# Nanobody mutations against Down syndrome cell adhesion molecule-like

Target, Down syndrome cell adhesion molecule-like: PDGPPQEVHLEPISSQSIRVTWKAPKKHLQNGIIRGYQIGYREYSTGGNFQFNIISIDTTGDSEVYTLDNLHKFTQYGLVVQACNRAGTGPSSQEIITTTLEDVPSYPPENVQAIATSPESISISWSTLSKEALNGILQGFRVIYWANLMDG

Starting nanobody, numbered sequentially along its chain: QVQLVESGGGSVQPGGSLRLSCVVSGYTLSDLQMGWFRQVPGKGLEWVSGILVSEDLIYYADSVKGRFTISQDNAKNTVYLQMNSLKPEDTAMYYCAAQIANPRYSSGYDYWGKGTQVTVSS

A model of the two together, with the target as the first chain:
């Protein structure tokens, strides 16, 4: 084909899934029967390499839908789509970027310390979470405490 | 249990050729999309080539286009990667990978071989 797929849209549908929709290239640029599509995607924020999924046409219409699952949570992905005919693969659509949805953090803050600073005060400190554990935008921390009473 | 076994790696001088094989057991090759990936130590995994076996639809990364050829032999449940005009930058551990073909959905490549080393040096 001499033209790219049209109207490529991305919809993050979960913390690990993106739905991709597109239309066939303009008919006069298809240059034959479209046999399938290639969807390239990559982790955009880390500068990852593209990997491609090759798919056959599932419908007789010009609109297609494809779901990528098992992606990393709260992660920016770039996607391109290319059409294929008997002569080969056509030009890519413009790379479109979206982010998978947020989820809860994977593990707690590190290096939690509590230091008595007076008979009536405790200083509490901790390290922030790693990027791999956040799965979203950090909103804050909750400190929960209680006293154990001893018979005196 | 789907198993993938690569073979055909080795050492070769620049400009040389190697042919990698990936034998699939425990699943019908024609129901799979197969891919070749490579990894240089200290760098991320790089997709090299793929084939949607049932349709014989093939794609290559730009870095290998014209030099590498992916092919299949359905009777032997095997996918090949013919690597010609090898360069030092092609040195990597090469993996074959598989996912069940689906025109609507992918959860990524679920099945991986253990890899075969390719070394291109003078």
């Amino acid at each position: 084909p001499d033209g790219p797929p049209q109207e490529v849209h991305l919809e993050p549908i979960s913390s690990q899934s993106i739905r991709v929709t597109w239309k066939a290239p303009k008919k006069h640029l298809q240059n034959g029967i479209i046999r399938g599509y290639q969807i390239g995607y990559r982790e955009y924020s880390t500068g990852g390499n593209f990997q491609f999924n090759i798919i056959s046409i599932d419908t007789t219409g010009d609109s297609e839908v494809y779901t990528l699952d098992n992606l990393h949570k709260f992660t920016q992905y770039g996607l391109v789509v290319q059409a294929c005919n008997r002569a080969g693969t056509g030009p890519s659509s413009q790379e479109i970027i979206t982010t998978t949805l947020e989820d809860v953090p994977s593990y707690p803050p590190e290096n939690v310390q509590a230091i008595a600073t007076s008979p009536e005060s405790i200083s509490i400190s901790w390290s922030t979470l790693s990027k791999e554990a956040l799965n979203g935008i950090l909103q804050g921390f909750r400190v929960i405490y209680w006293a154990n009473l001893m018979d005196g | 249990q789907v198993q993938l076994v690569e073979s055909g790696g080795g050492s070769v001088q620049p400009g040389g050729s190697l042919r990698l094989s990936c034998v699939v057991s425990g699943y019908t090759l024609s129901d799979l999309q197969m891919g070749w990936f490579r990894q240089v130590p200290g760098k991320g995994l790089e997709w090299v080539s793929g084939i949607l076996v049932s349709e014989d639809l093939i794609y290559y990364a730009d870095s290998v286009k014209g030099r590498f050829t992916i092919s299949q032999d359905n009777a032997k449940n095997t996918v090949y990667l013919q690597m010609n005009s090898l360069k030092p930058e092609d040195t990597a551990m090469y993996y074959c990978a598989a996912q069940i073909a689906n025109p609507r959905y992918s959860s990524g490549y679920d099945y991986w071989g253990k890899g075969t080393q390719v070394t291109v040096s003078s």

All structures and binding outcomes described here are computational predictions rather than experimental measurements.

## CDR2 and CDR3 beside target Arg35 and Asn70

Round 1 tested L57K. In the starting design, the initial baseline, binder Leu57 in CDR2 packed against target Arg35 and Ile54. Predicted binding was greatly reduced, and the variant could not be placed reliably on the target. Lysine probably gave up nonpolar packing while bringing a positive charge close to the arginine.

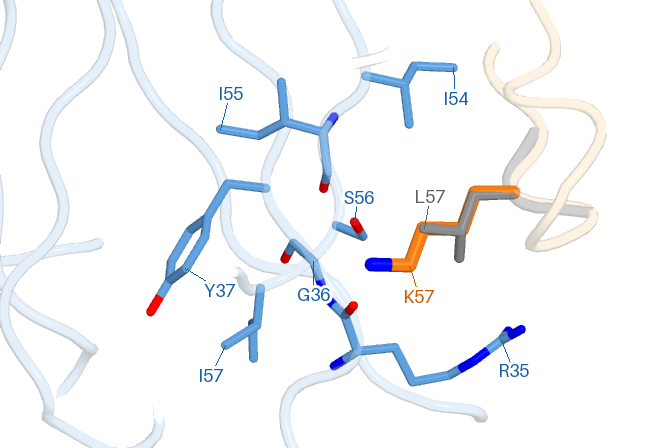
L57K overlaid on the baseline pose near target Arg35 and Ile54, with the old side chain gray, the new one orange and target residues blue. Only one of the repeated predictions is pictured each time, with dashes for its possible hydrogen bonds; the discussion ignores those that don't recur across predictions.

Round 2 introduced S107L in CDR3, where the backbone of binder Ser107 hydrogen-bonded to target Asn70. The mutation sharply reduced predicted binding and left the pose uncertain. Leucine can make the same backbone bond, so its bulk may have crowded the site or disturbed the loop.

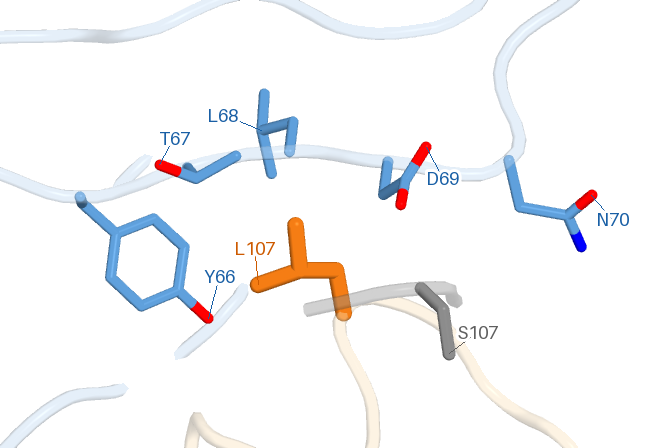
S107L overlaid on the baseline pose near target Asp69 and Asn70.

Round 3 combined L57Q + S107T, replacing the leucine against target Arg35 and Ile54 and the serine bonded to target Asn70. Predicted binding was again much reduced, with no dependable pose. A polar amide at binder position 57 or a branched side chain at 107 could have been responsible.

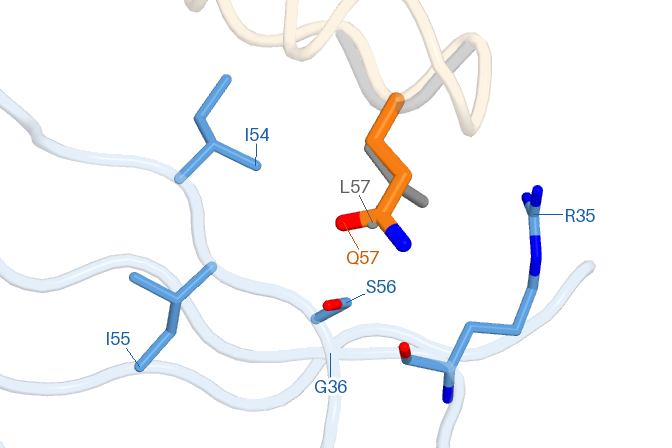
L57Q overlaid on the baseline pose beside target Arg35 and Ile54.

## The target strands around Ile54 and Thr67

In round 4, Y109F removed the hydroxyl of binder Tyr109, a CDR3 residue that only grazed target Gln51, Phe52 and Asn53. Predicted binding was reduced, and no reliable pose emerged. Such marginal contacts did not explain the loss.

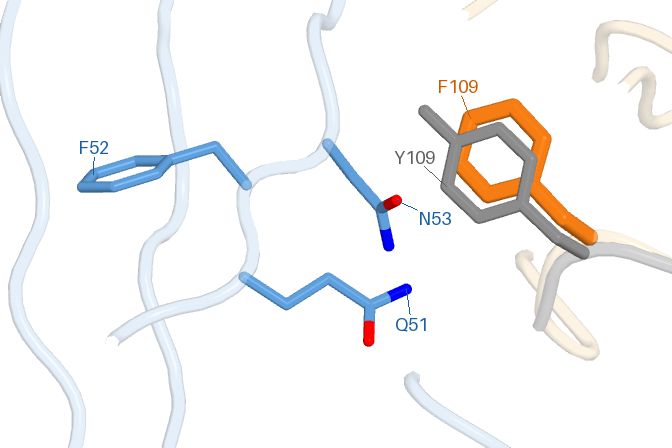
Y109F beside target Gln51, Phe52 and Asn53.

Round 5 paired Y59L + Y109H. Binder Tyr59 in CDR2 lay against target Gln38, Ile54 and Thr89, while binder Tyr109 was at the edge of the interface. The pair greatly reduced predicted binding. Without a trustworthy pose, the effects of the two replacements could not be separated.

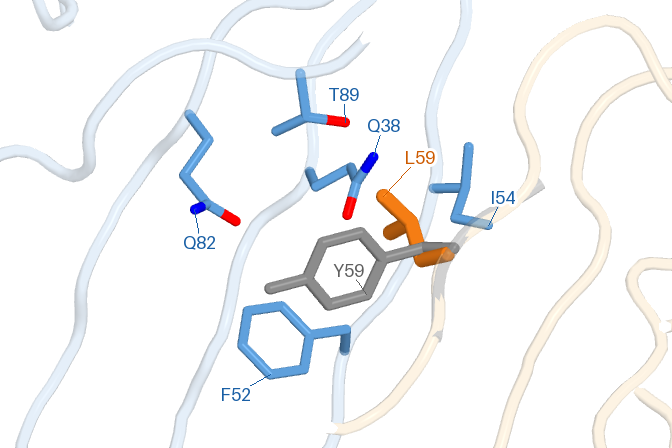
Y59L overlaid on the baseline pose near target Gln38, Ile54 and Thr89.

Round 6 tested L52T + Y59E. Binder Leu52 in CDR2 rested on target Ile54, Ile55 and Ser56, and binder Tyr59 shared the contact with Ile54. A large reduction in predicted binding followed, and the pose was unresolved. Both replacements were more polar, which may have left the hydrophobic isoleucine poorly covered.

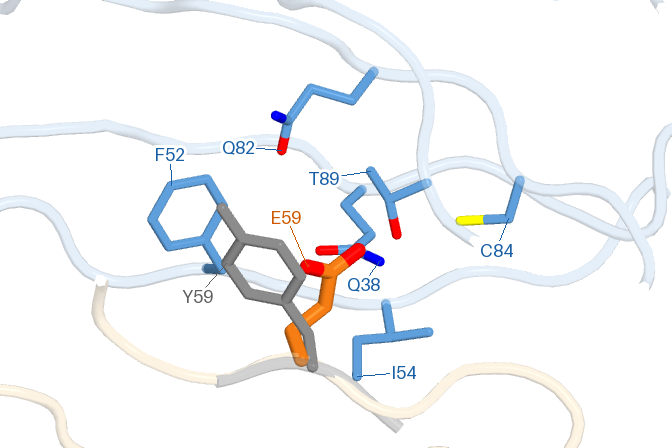
Y59E overlaid on the baseline pose near target Gln38, Ile54 and Thr89.

In round 7, L52Y + S107H enlarged both the leucine on target Ile54 to Ser56 and the serine at target Asn70. Predicted binding was strongly reduced, with no convincing placement. Either ring might have been too bulky for its site.

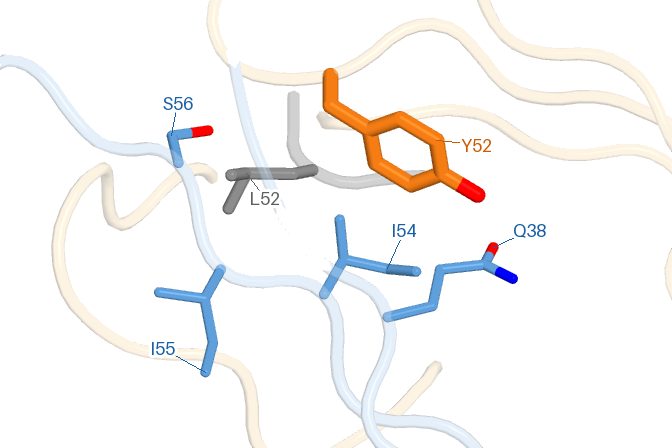
L52Y beside target Ile54, Ile55 and Ser56.

Round 8 applied Y59F + Y109D to the tyrosine on target Gln38, Ile54 and Thr89 and the one skirting target Gln51 to Asn53. Predicted binding was reduced. Binder Phe59 kept the old contacts and also reached target Tyr37, Gln82 and Cys84, whereas binder Asp109 made no stable contact. Binder Gln33, Trp47 and Leu57 gained contacts with target Asn53, Gln38 and Cys84, respectively. However, CDR3 lost the salt bridge from Arg104 to target Asp58 and the hydrogen bonds from Tyr105 to target Asp69 and Ser106 to target Asn53. These polar losses may have outweighed the broader packing.

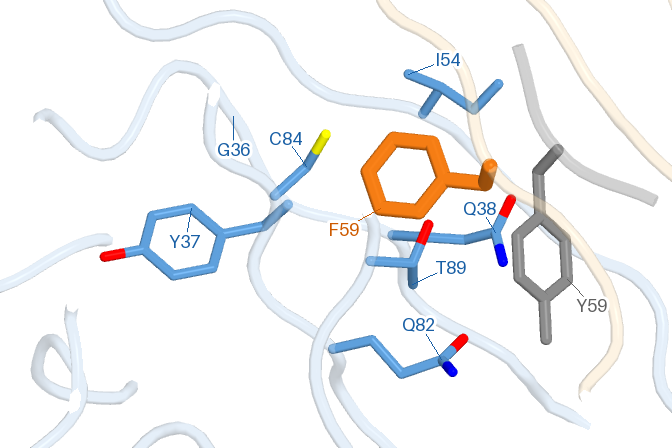
Y59F among target Tyr37, Gln38, Ile54, Gln82, Cys84 and Thr89.

Round 9 made I58W at a CDR2 position with no persistent target contact. Predicted binding was essentially unchanged, and the baseline stayed. Binder Phe37 picked up a contact with target Gln51, but the tryptophan itself did not engage the target, which probably explained its neutrality.

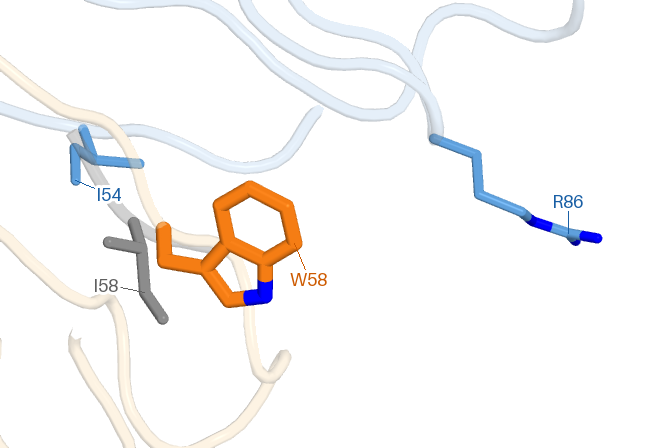
I58W with target Ile54 and Arg86.

Round 10 brought N102L + Y105R into CDR3. Binder Asn102 brushed target Tyr66, while binder Tyr105 packed on target Thr67 and Asp69 and hydrogen-bonded to the latter. Predicted binding was severely reduced, and no pose was dependable. Arginine could in principle pair with the aspartate, but it may have been a poor substitute for the ring, and the leucine could also have contributed.

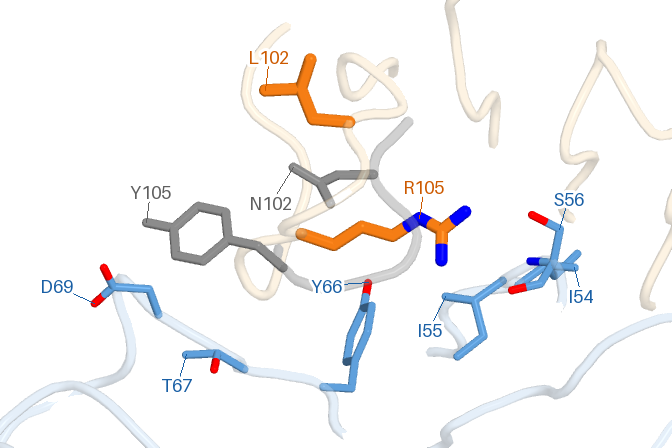
N102L + Y105R overlaid on the baseline pose near target Tyr66, Thr67 and Asp69.

Round 11 tested Y59T alone, shortening the side chain that covered target Gln38, Ile54 and Thr89. Predicted binding was greatly improved, and this variant became the baseline. Binder Thr59 no longer packed on target Thr89, but it stayed against target Gln38 and Ile54 and added a hydrogen bond to Gln38. Its hydroxyl, held close to the backbone, seemed well placed for the glutamine amide, with the methyl group available for nonpolar packing.

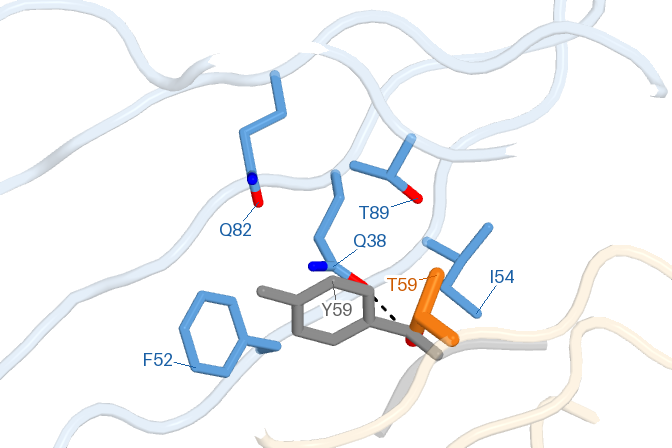
Y59T near target Gln38, Ile54 and Thr89.

## CDR2 packing and the neighboring CDR3 residues

Round 12 added L52P + P103S to the Y59T baseline. Binder Leu52 now packed on target Ile54 and Ser56, and binder Pro103 lightly touched target Ile55, Ser56, Val65 and Tyr66. Predicted binding was greatly reduced, leaving the pose in doubt. Adding or removing a proline alters backbone freedom, so either loop could have lost its shape.

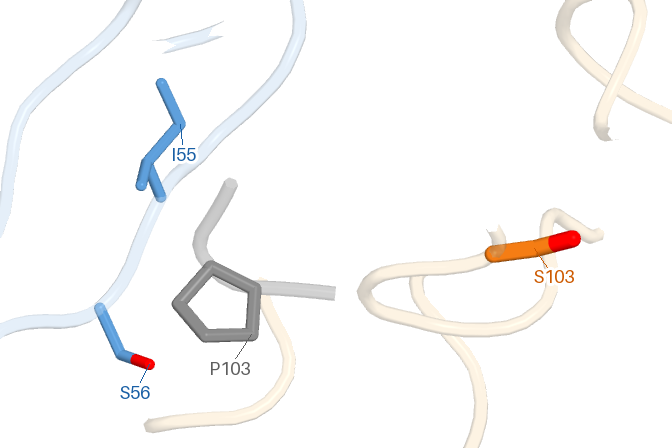
P103S overlaid on the baseline pose near target Ile55 and Ser56.

In round 13, L52F + T59I replaced the leucine on target Ile54 and Ser56 and the threonine bonded to target Gln38. The combination reduced predicted binding by a wide margin and gave no reliable pose. Isoleucine lacks threonine's hydrogen-bonding hydroxyl, and phenylalanine may have fitted the leucine site badly.

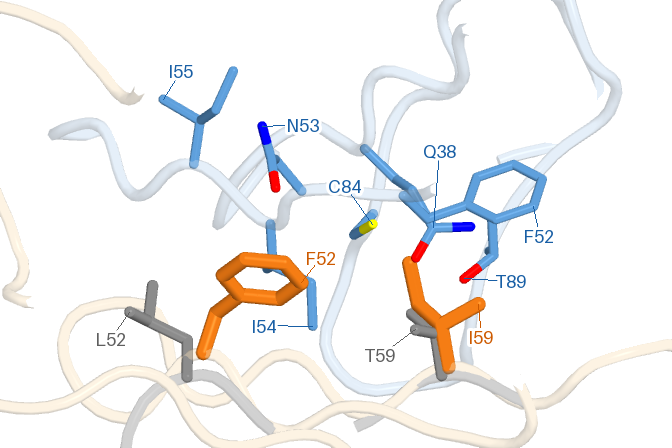
L52F + T59I overlaid on the baseline pose near target Gln38, Ile54 and Ile55.

Round 14 tested L57F + Y109W, changing the leucine against target Arg35 and Ile54 and the tyrosine bordering target Gln51 to Asn53. Predicted binding was improved, and both mutations joined Y59T in the baseline. Binder Phe57 retained the leucine's contacts and extended to target Gly36 and Cys84, and binder Asp56 gained a backbone hydrogen bond to target Arg35. Binder Trp109 remained peripheral. A flat ring plausibly suited the surface left open by glycine, although neither mutation was tested alone.

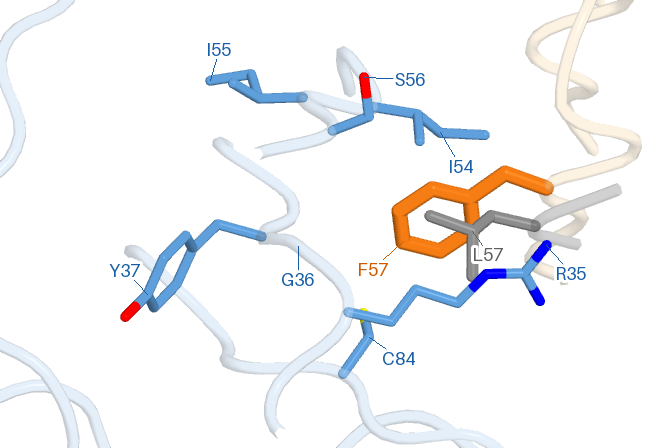
L57F against target Arg35, Gly36, Ile54 and Cys84.

In round 15, L52A trimmed the binder leucine resting on target Ile54 and Ser56. Predicted binding was greatly reduced. The alanine scarcely reached either residue, binder Gln33 stopped packing on target Asn53, and binder Glu55 and Asp56 lost their backbone hydrogen bonds to target Arg35. New contacts did not compensate: a salt bridge from binder Asp56 to target Arg35, a hydrogen bond from binder Gln33 to target Ser56, and packing of binder Trp47 on target Gln38. Leucine probably filled a space that helped seat CDR2.

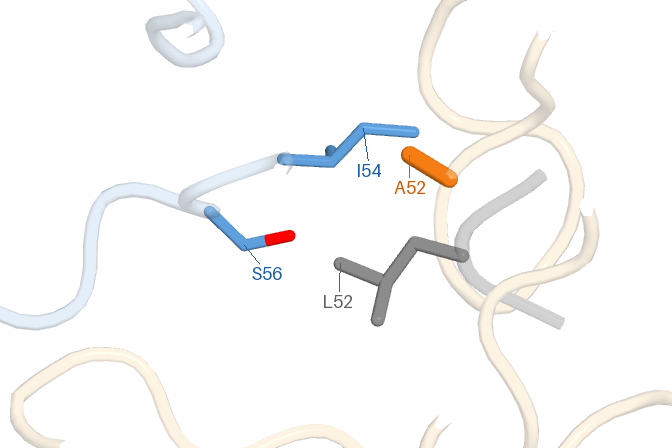
L52A opposite target Ile54 and Ser56.

## Loop residues near target Asn53, Ile54 and Tyr66

Round 16 combined Q33R + S107K. Binder Gln33 in CDR1 packed on target Asn53 and Ile54 and hydrogen-bonded to the Ile54 backbone, while binder Ser107 bonded to target Asn70. Predicted binding was much reduced, and the variant had no credible pose. Long, charged side chains may have been hard to accommodate at either site.

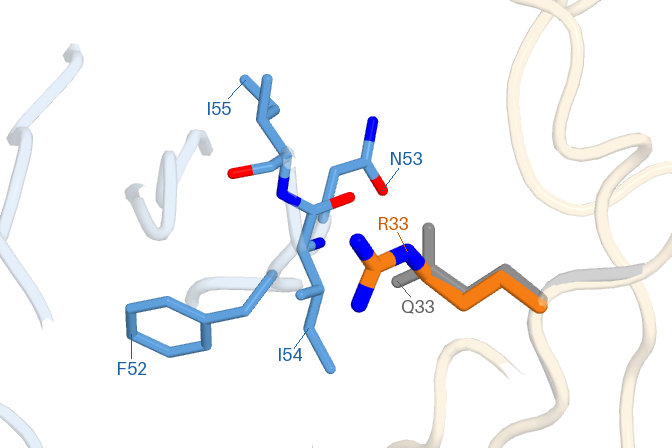
Q33R overlaid on the baseline pose near target Asn53 and Ile54.

Round 17 introduced G50N in CDR2, where the binder glycine made only glancing contact with target Ile54. Predicted binding was about the same, so the mutation was not retained. Binder Asn50 packed on target Ile54 and hydrogen-bonded to the backbone of target Phe52, and binder Trp47 gained contact with target Gln38. The cost of burying a polar amide may have offset these additions.

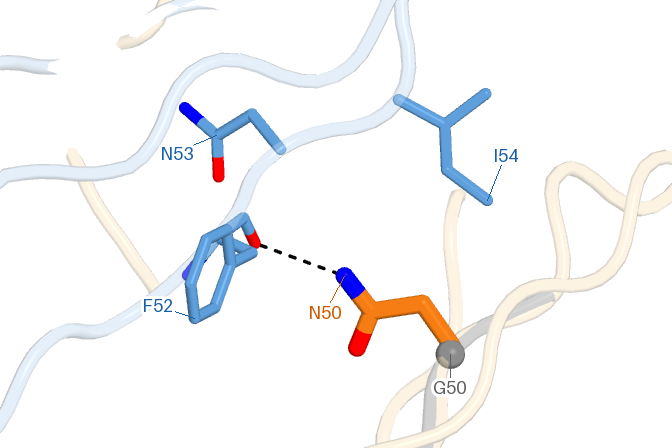
G50N beside target Phe52, Asn53 and Ile54.

Round 18 tested N102S at the CDR3 residue that brushed target Tyr66. Predicted binding was effectively unchanged, and the baseline stood. Serine made similarly faint contact, suggesting that either small polar residue served here.

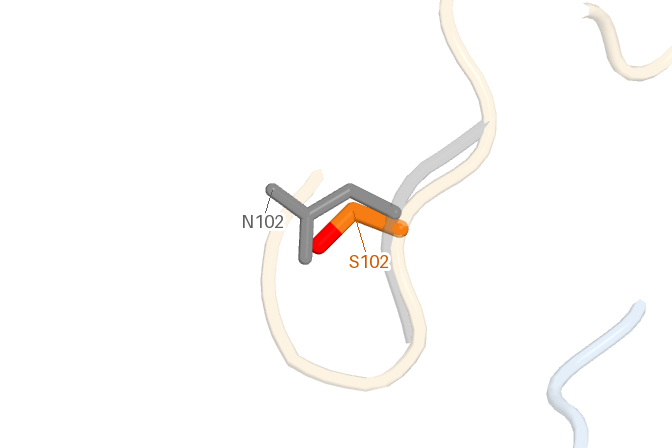
N102S, with no target residue close enough to be drawn.

## The resulting design and the target's preferences

The best design carried L57F + Y59T + Y109W, with a confidently modelled interface and predicted binding greatly improved over the start.

Its sequence was: QVQLVESGGGSVQPGGSLRLSCVVSGYTLSDLQMGWFRQVPGKGLEWVSGILVSEDFITYADSVKGRFTISQDNAKNTVYLQMNSLKPEDTAMYYCAAQIANPRYSSGWDYWGKGTQVTVSS

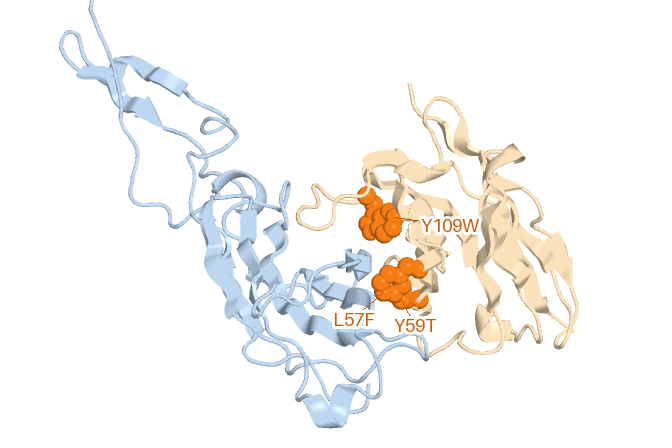
The whole final complex, with the target pale blue, the binder pale orange and side chains that differ from the start as orange spheres.

The predictions favored a binder that surrounded target Ile54 with Gln33, Leu52, Phe57 and Thr59. Threonine at binder position 59, small and able to hydrogen-bond to target Gln38, gave the only improvement traceable to one mutation. Position 52 appeared to need a medium-sized aliphatic side chain, since every variant lacking leucine fared much worse, although only alanine was tested alone. Position 57 suited a hydrophobic residue beside target Arg35, with phenylalanine favored in combination with Trp109.

In binder CDR3, the predictions favored keeping the backbone bonds of Arg104, Ser106 and Ser107 along target Thr67 to Asn70, the Tyr105 ring and its hydrogen bond at target Asp69, and the bonds from Gln99 and Ser106 to target Asn53. Binder framework residues Leu45 and Trp47 also held target Asn49 and Phe52, respectively, but were never varied.

The mutations to avoid on these predictions were lysine at binder position 57, alanine at 52, phenylalanine at 109, and leucine or probably other larger residues at 107. Extra contacts did not by themselves improve predicted binding, and they were a poor trade when established hydrogen bonds were lost.